Q: What is the target?

A: An HMA domain-containing protein from Acereae, possibly just one domain of it. The binder is a 73-residue minibinder. All structures and outcomes here come from computer predictions, with no experimental measurement behind them.

Q: The target sequence is MKQKIVIKVQVRCNKCRPKAMKIAAGEDGVISIAWEGVDKDRVVVIGDGVDAATLTINLSKKLGCAHLLLVEEVKEKNEEKKKEKKEEQKNPVVVYDVGCTSPCNIM

The starting binder is SNSSEEENKVIEKGEKYVEEIQKYIKKGDLDKAEEILKEFREFLKENDHFDVVEDFRDIAAALEKIIIKLKAQ

Modelled complex:
């Protein structure tokens, strides 16, 4: 079962995104990793059997903060008309903002 | 020269390599993805004095595993 997982991370320095990608790439089942958002601070993971909660915790431990915004089943497909409305029907609000503690080291 | 500026350029280019490799994986052009992965590893070797390169090496290894798995199907 393929999933789309979107996690907002704290990007305080230019080393934060490579570190986030390394952590995501180390999770079992990850197929692809991308960045979204105006500030490119939302890591988008496509994968099969990925533990989104564990990934979010691992990102939070390294980057200081991570917020799981979306977990969505990705349907492979012949039904491309569904793609147009997935995000419109599911319009999750960021409401699970837990406090941030550890900054990314900058130098 | 400012070493922070040089490191930023390395990070930006590394991210572009990762993006390009995944673009070709998504297209199913695994030979091109492997070609770009080889270029990425050479780029990392040329810039091996930046600590961030180790993170990119781990990413490159993960992309290689994905390509190998897809080619075996």
């Amino acid at each position: 079962m393929k999933q789309k997982i979107v996690i907002k991370v704290q990007v305080r320095c230019n080393k934060c995104r490579p570190k986030a990608m390394k952590i995501a790439a180390g999770e079992d089942g990850v197929i692809s990793i991308a960045w979204e958002g105006v500030d490119k601070d939302r890591v988008v993971v496509i994968g099969d059997g990925v533990d989104a909660a564990t990934l979010t915790i691992n990102l939070s431990k390294k980057l200081g903060c991570a917020h799981l915004l979306l977990v969505e089943e990705v349907k492979e497909k012949n039904e491309e008309k569904k793609k147009e409305k997935k995000e419109e029907q599911k319009n999750p609000v960021v409401v699970y903002d837990v406090g941030c503690t550890s900054p990314c080291n900058i130098m | 020269s400012n070493s922070s500026e040089e490191e930023n350029k390395v990070i930006e280019k590394g991210e572009k390599y990762v993006e390009e490799i995944q673009k070709y994986i998504k297209k199913g052009d695994l030979d091109k993805a492997e070609e770009i992965l080889k270029e990425f590893r050479e780029f990392l070797k040329e810039n091996d004095h930046f600590d961030v390169v180790e993170d990119f090496r781990d990413i490159a290894a993960a992309l290689e595993k994905i390509i190998i798995k897809l080619k075996a199907q």

Where do they meet?

A: Along a target helix running through Lys15, Arg17, Pro18, Lys19, Met21, Lys22 and Ala25, and a neighbouring strand from Ile31 to Trp35. The site mixes positive charges, nonpolar patches and exposed backbone, and the binder faces it with helices 1 and 3. Each variant is compared with the template, meaning the best design so far.

Q: Would D55N, in helix 3, improve the binder?

A: Probably not; it looks far worse. The binder's Asp55 forms salt bridges with target Lys19 and Lys22. Asparagine still rests against Pro18 and Lys22, but those bridges vanish, as does the one from binder Asp58 to Lys22. Since the size hardly changes, the missing negative charge is the likely cause.

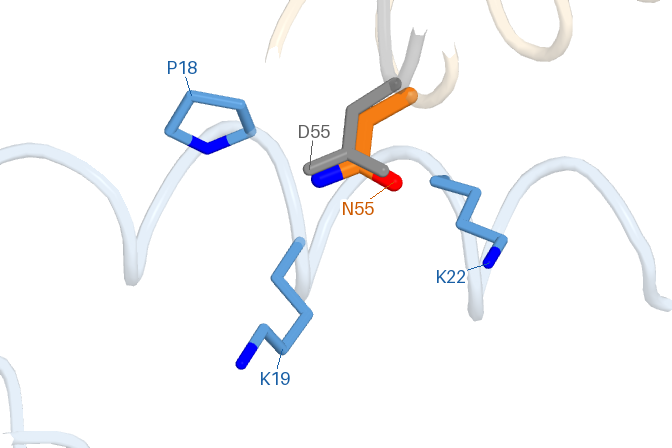
D55N near target Pro18, Lys19 and Lys22, with the old side chain gray, the new one orange and target residues blue. These views use one predicted model apiece and draw its polar contacts as dashes; the text counts only contacts that most of the models share.

Q: Should the S4E variant bind worse than the template?

A: No, it should bind about the same. Position 4, at the start of helix 1, makes no lasting contact with the target as serine or glutamate, so the starting design remains the template.

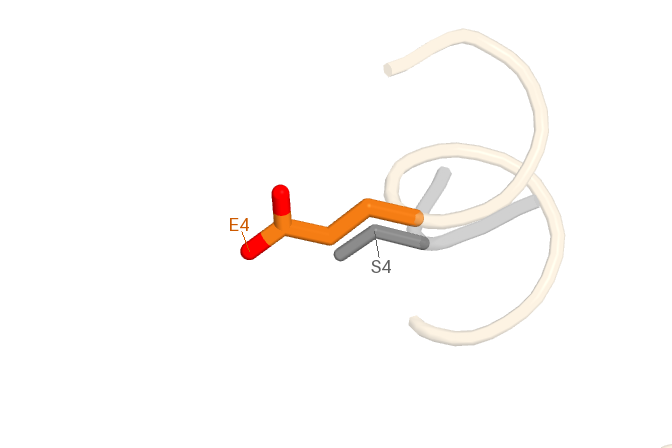
S4E, with no target residue near enough to draw.

Q: Assume Q22S is introduced in helix 1. Is binding predicted to drop?

A: No, it's predicted to rise, and this becomes the template. Like glutamine, the binder's Ser22 touches target Ile33 and hydrogen-bonds to its backbone, but it also meets Ser32. Binder Glu15 gains contacts with target Arg17, Met21 and Lys40, while helix 3 loses some packing. The shorter side chain may let helix 1 settle closer to the strand.

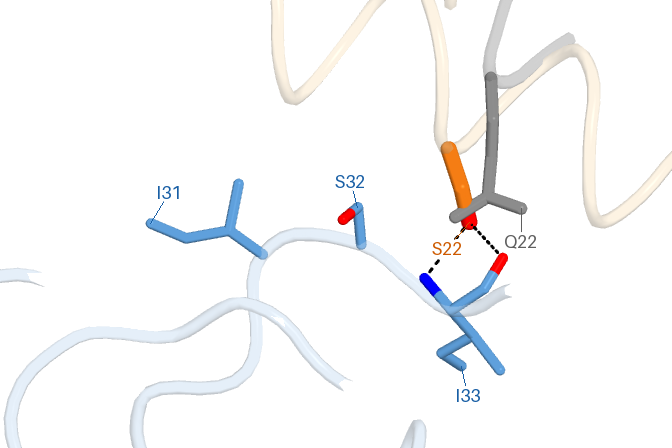
Q22S beside target Ile31, Ser32 and Ile33.

Q: Do S22I and D55Q together strengthen the binder's hold?

A: No, predicted binding gets far weaker, and the pair is dropped. No reliable binding arrangement emerges, so new contacts cannot be described. Isoleucine lacks serine's hydroxyl, and glutamine lacks the charge that pairs with target Lys19 and Lys22. Either or both could be responsible.

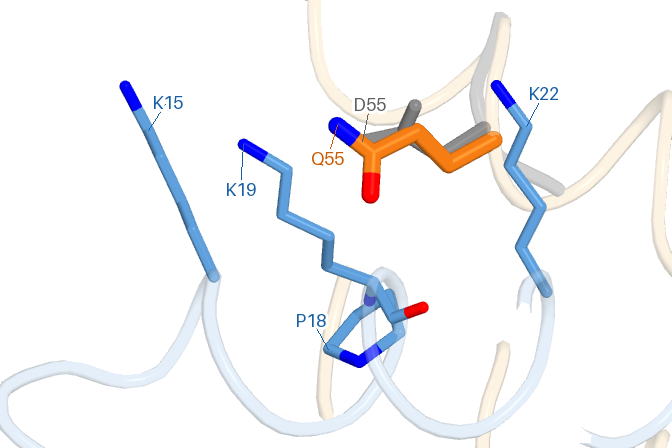
D55Q with target Lys15, Pro18, Lys19 and Lys22.

Q: On the template carrying Ser22, is the S4E variant stronger or weaker?

A: Neither; it is predicted to be about on par. Again, neither side chain engages the target, and Ser4 stays.

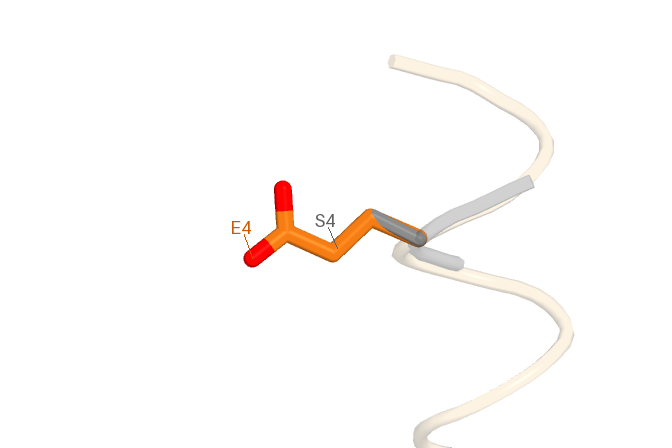
S4E, with no target residue within drawing range.

Q: Would E7M, in helix 1, make the binder better?

A: Probably not; it looks about unchanged. The binder's Glu7 has a salt bridge with target Lys15, whereas methionine simply lies against that lysine. The bridge from binder Glu15 to target Lys40 also disappears. These charge pairs seem dispensable, or the new packing compensates. The template keeps Glu7.

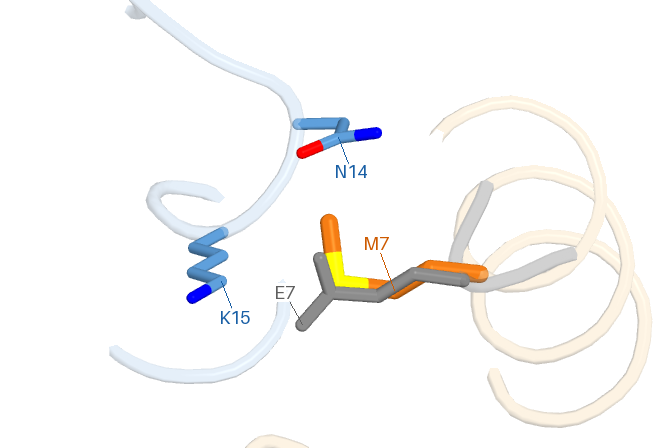
E7M next to target Asn14 and Lys15.

Q: Should we expect E15W, also in helix 1, to bind worse?

A: Yes, far worse, so it is set aside. Tryptophan keeps glutamate's contacts with target Arg17 and Met21, loses the Lys40 bridge and reaches Pro18 and Trp35. Helix 3 gains some packing, but binder Ile11, Val18 and Glu19 lose theirs against target Pro18, Met21 and Ala34, respectively. The bulky ring may be pushing its neighbours off the surface.

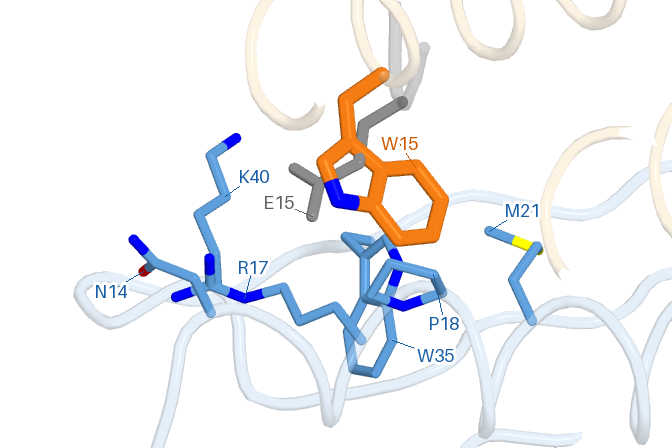
E15W among target Asn14, Arg17, Pro18, Met21, Trp35 and Lys40.

Q: Suppose E7R and D55R go in together. Is binding predicted to fall?

A: Yes, steeply, and neither is kept. The model finds no convincing placement for this binder. Both substitutions reverse a negative charge facing target lysines: Lys15 for position 7, and Lys19 and Lys22 for position 55. Repulsion is plausible, though their separate effects are unknown.

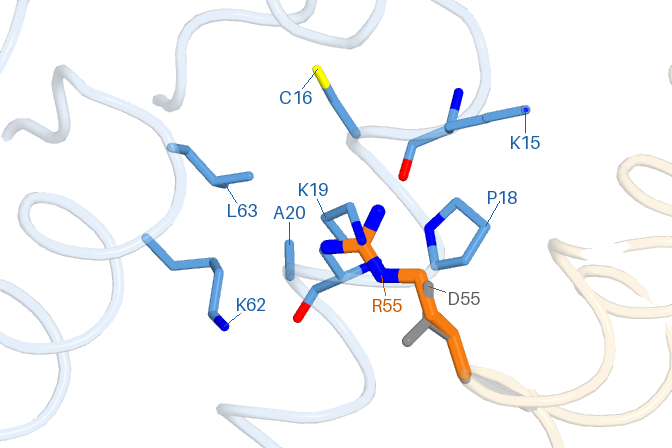
D55R, with the variant laid onto the earlier design's pose, near target Lys15, Pro18, Lys19 and Lys62.

Q: Does I66Y, in helix 3, tighten the interaction?

A: No, modelled binding gets weaker, so Ile66 stays. The isoleucine sits against target Val30, while tyrosine meets Ile31 instead. Binder Asp55 gains packing with target Lys22, but binder Ser22 and Ile59 lose theirs with Ile33 and Pro18. The larger ring may unsettle the fit.

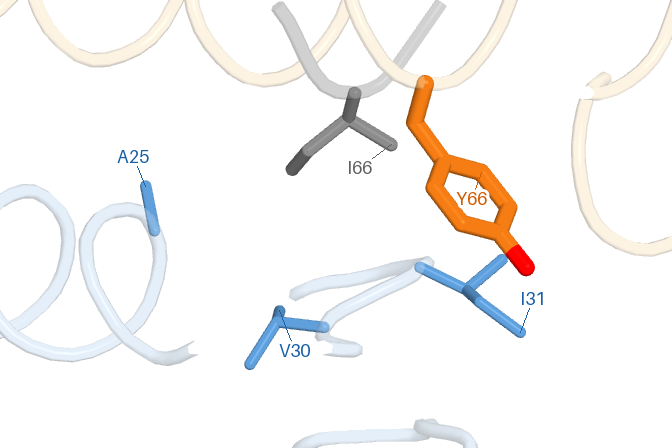
I66Y near target Ala25, Val30 and Ile31.

Q: Is the E15I variant stronger or weaker than the template?

A: Stronger, by prediction, and it becomes the template. Isoleucine gives up the bridge to target Lys40 but keeps the packing against Arg17 and Met21, and binder Glu12 gains a salt bridge with Arg17. A compact hydrophobic side chain probably suits the methionine and the arginine's nonpolar stem, without the crowding suspected for tryptophan.

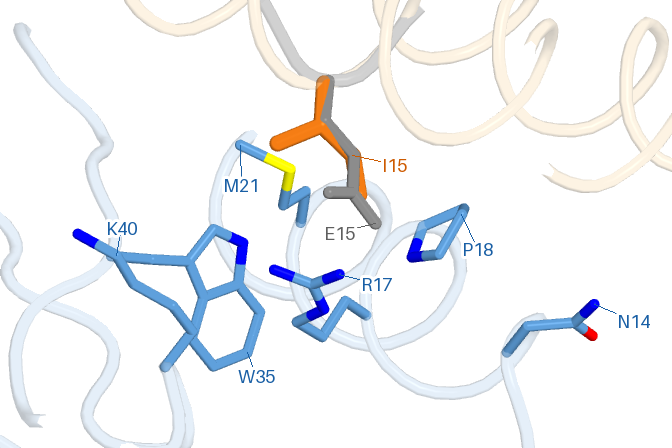
E15I among target Asn14, Arg17, Pro18, Met21, Trp35 and Lys40.

Q: Would K16A improve the binder?

A: Probably not; it looks much the same. This helix 1 position has no persistent target contact as lysine or alanine. Neighbouring Ile15 picks up target Pro18 with no evident benefit, and the template is unchanged.

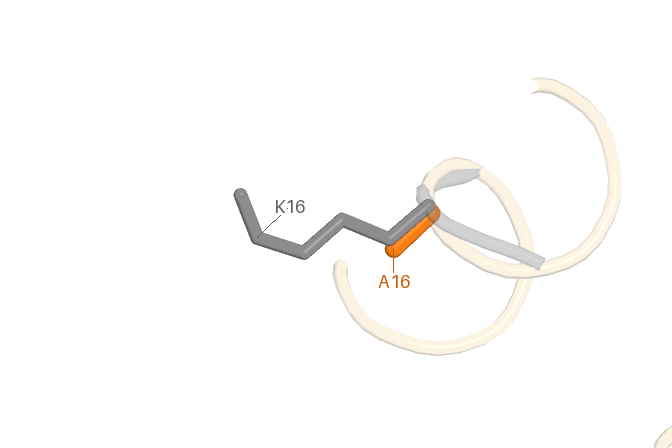
K16A, with no target residue close enough to show.

Q: Should F43L, in helix 2, bind worse than the template?

A: No, predicted binding is about equal. Neither phenylalanine nor leucine engages the target here. Binder Ile66 gains a contact with target Ile31, but Phe43 is retained.

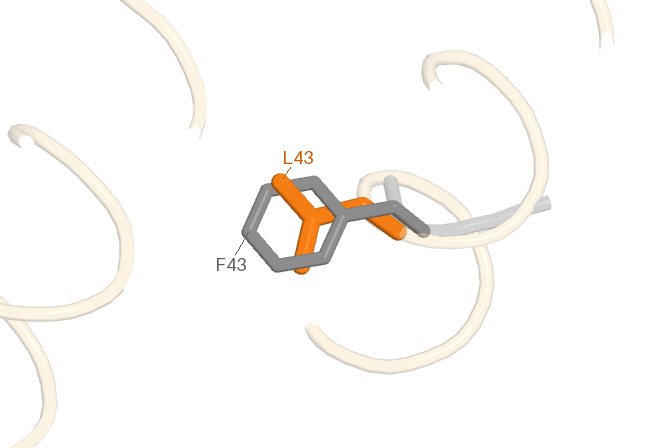
F43L, with no target residue nearby to draw.

Q: Assume E19L is made in helix 1. Is binding expected to drop?

A: No, it's expected to stay level. The binder's Glu19 rests on target Ala34 and hydrogen-bonds to the Trp35 backbone. Leucine loses that bond but packs against both residues, perhaps an even trade. Glu19 stays.

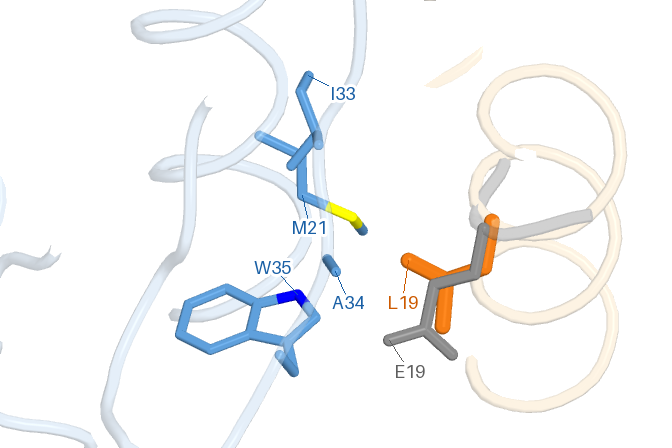
E19L beside target Met21, Ile33, Ala34 and Trp35.

Q: Do I25N in helix 1 and A62D in helix 3 strengthen binding?

A: Yes, the pair is predicted to strengthen it, and both enter the template. Asn25 keeps isoleucine's contact with target Ile31 and adds a hydrogen bond to its backbone. Asp62 lies against target Ala25 as alanine does, and binder Leu70 now reaches Ile31. The new hydrogen bond is a plausible contributor, but neither substitution appears alone, so the credit cannot be divided.

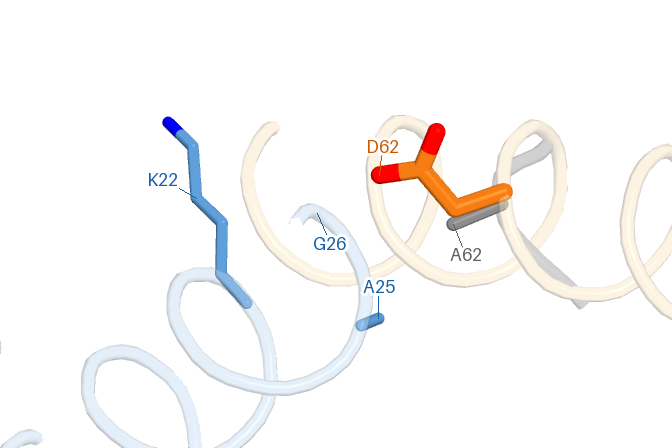
A62D near target Lys22, Ala25 and Gly26.

Q: Is a variant with E19P and D55H stronger or weaker?

A: Far weaker in the prediction, so the template stands. Pro19 still touches target Ala34 but loses the hydrogen bond to Trp35, and proline tends to disrupt helices. His55 only grazes target Pro18, Lys19 and Lys22, without aspartate's salt bridges. The bridge from binder Glu12 to target Arg17 also goes. Both substitutions could contribute.

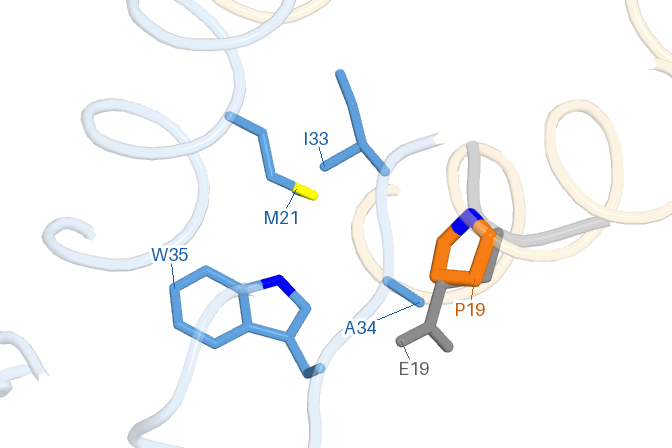
E19P beside target Met21, Ile33, Ala34 and Trp35.

Q: Would E12R with E19H make the binder better?

A: Probably not; it looks far worse and is not kept. The binder adopts a different pose. Position 12 trades its salt bridge with target Arg17 for contact with Ser32, and position 19 leaves Ala34 and Trp35 for Ala25. Placing arginine opposite Arg17 may disfavor the original arrangement, but the histidine's part cannot be separated out.

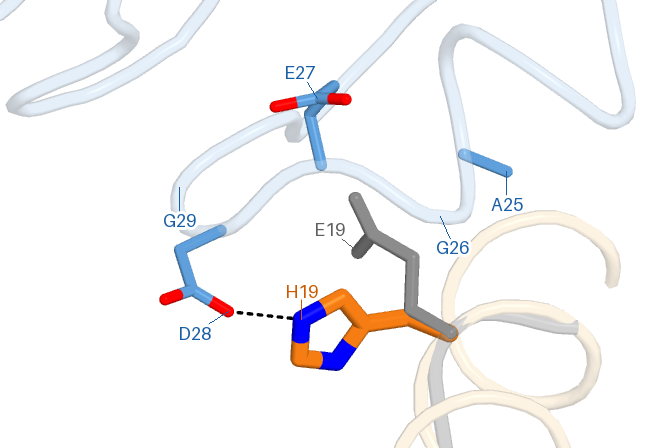
E19H, with the old binder laid onto the new pose, near target Ala25, Gly26, Glu27, Asp28 and Gly29.

Q: Which design is best overall?

A: The one carrying Q22S, E15I, I25N and A62D, which is predicted to bind far better than the start, with a confidently modelled interface.

Its sequence is SNSSEEENKVIEKGIKYVEEISKYNKKGDLDKAEEILKEFREFLKENDHFDVVEDFRDIAADLEKIIIKLKAQ

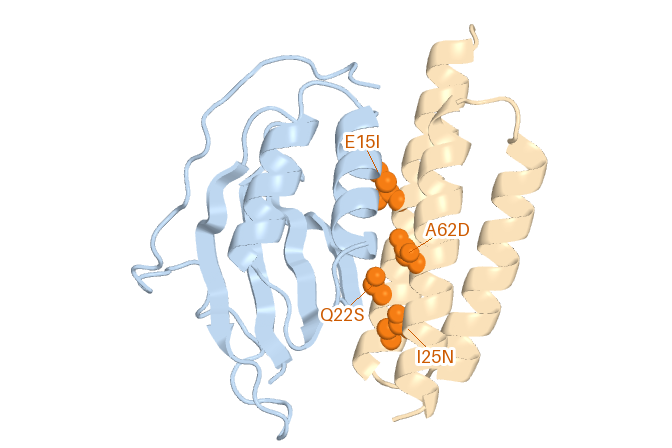
The final complex, with the target pale blue, the binder pale orange and side chains that differ from the start as orange spheres.

Q: What does this target want from a binder?

A: The predictions favor negative charges facing its basic helix: binder Asp55 against target Lys19 and Lys22, supported by Asp58, and Glu12 against Arg17. Asp55 has the clearest evidence, since even asparagine fares far worse.

They favor moderately sized hydrophobic residues on the nonpolar patches, notably binder Ile15 against target Met21 and Arg17, and Ile66 against Val30. Binder Ile11, Val18, Val52, Phe56 and Ile59 also cover target Pro18 and Met21, though they are never varied.

Along the target strand, they favor small polar residues that bond to the backbone: binder Ser22 to Ile33, and Asn25 to Ile31, the latter supported only together with Asp62. Positions 7 and 19 tolerate methionine and leucine, respectively, while the substitutions at 4, 16 and 43 make little difference.

They disfavor removing the charge at 55, large aromatic rings at 15 or 66 and, on the evidence of paired substitutions only, proline within helix 1 or arginines facing the target's positive charges.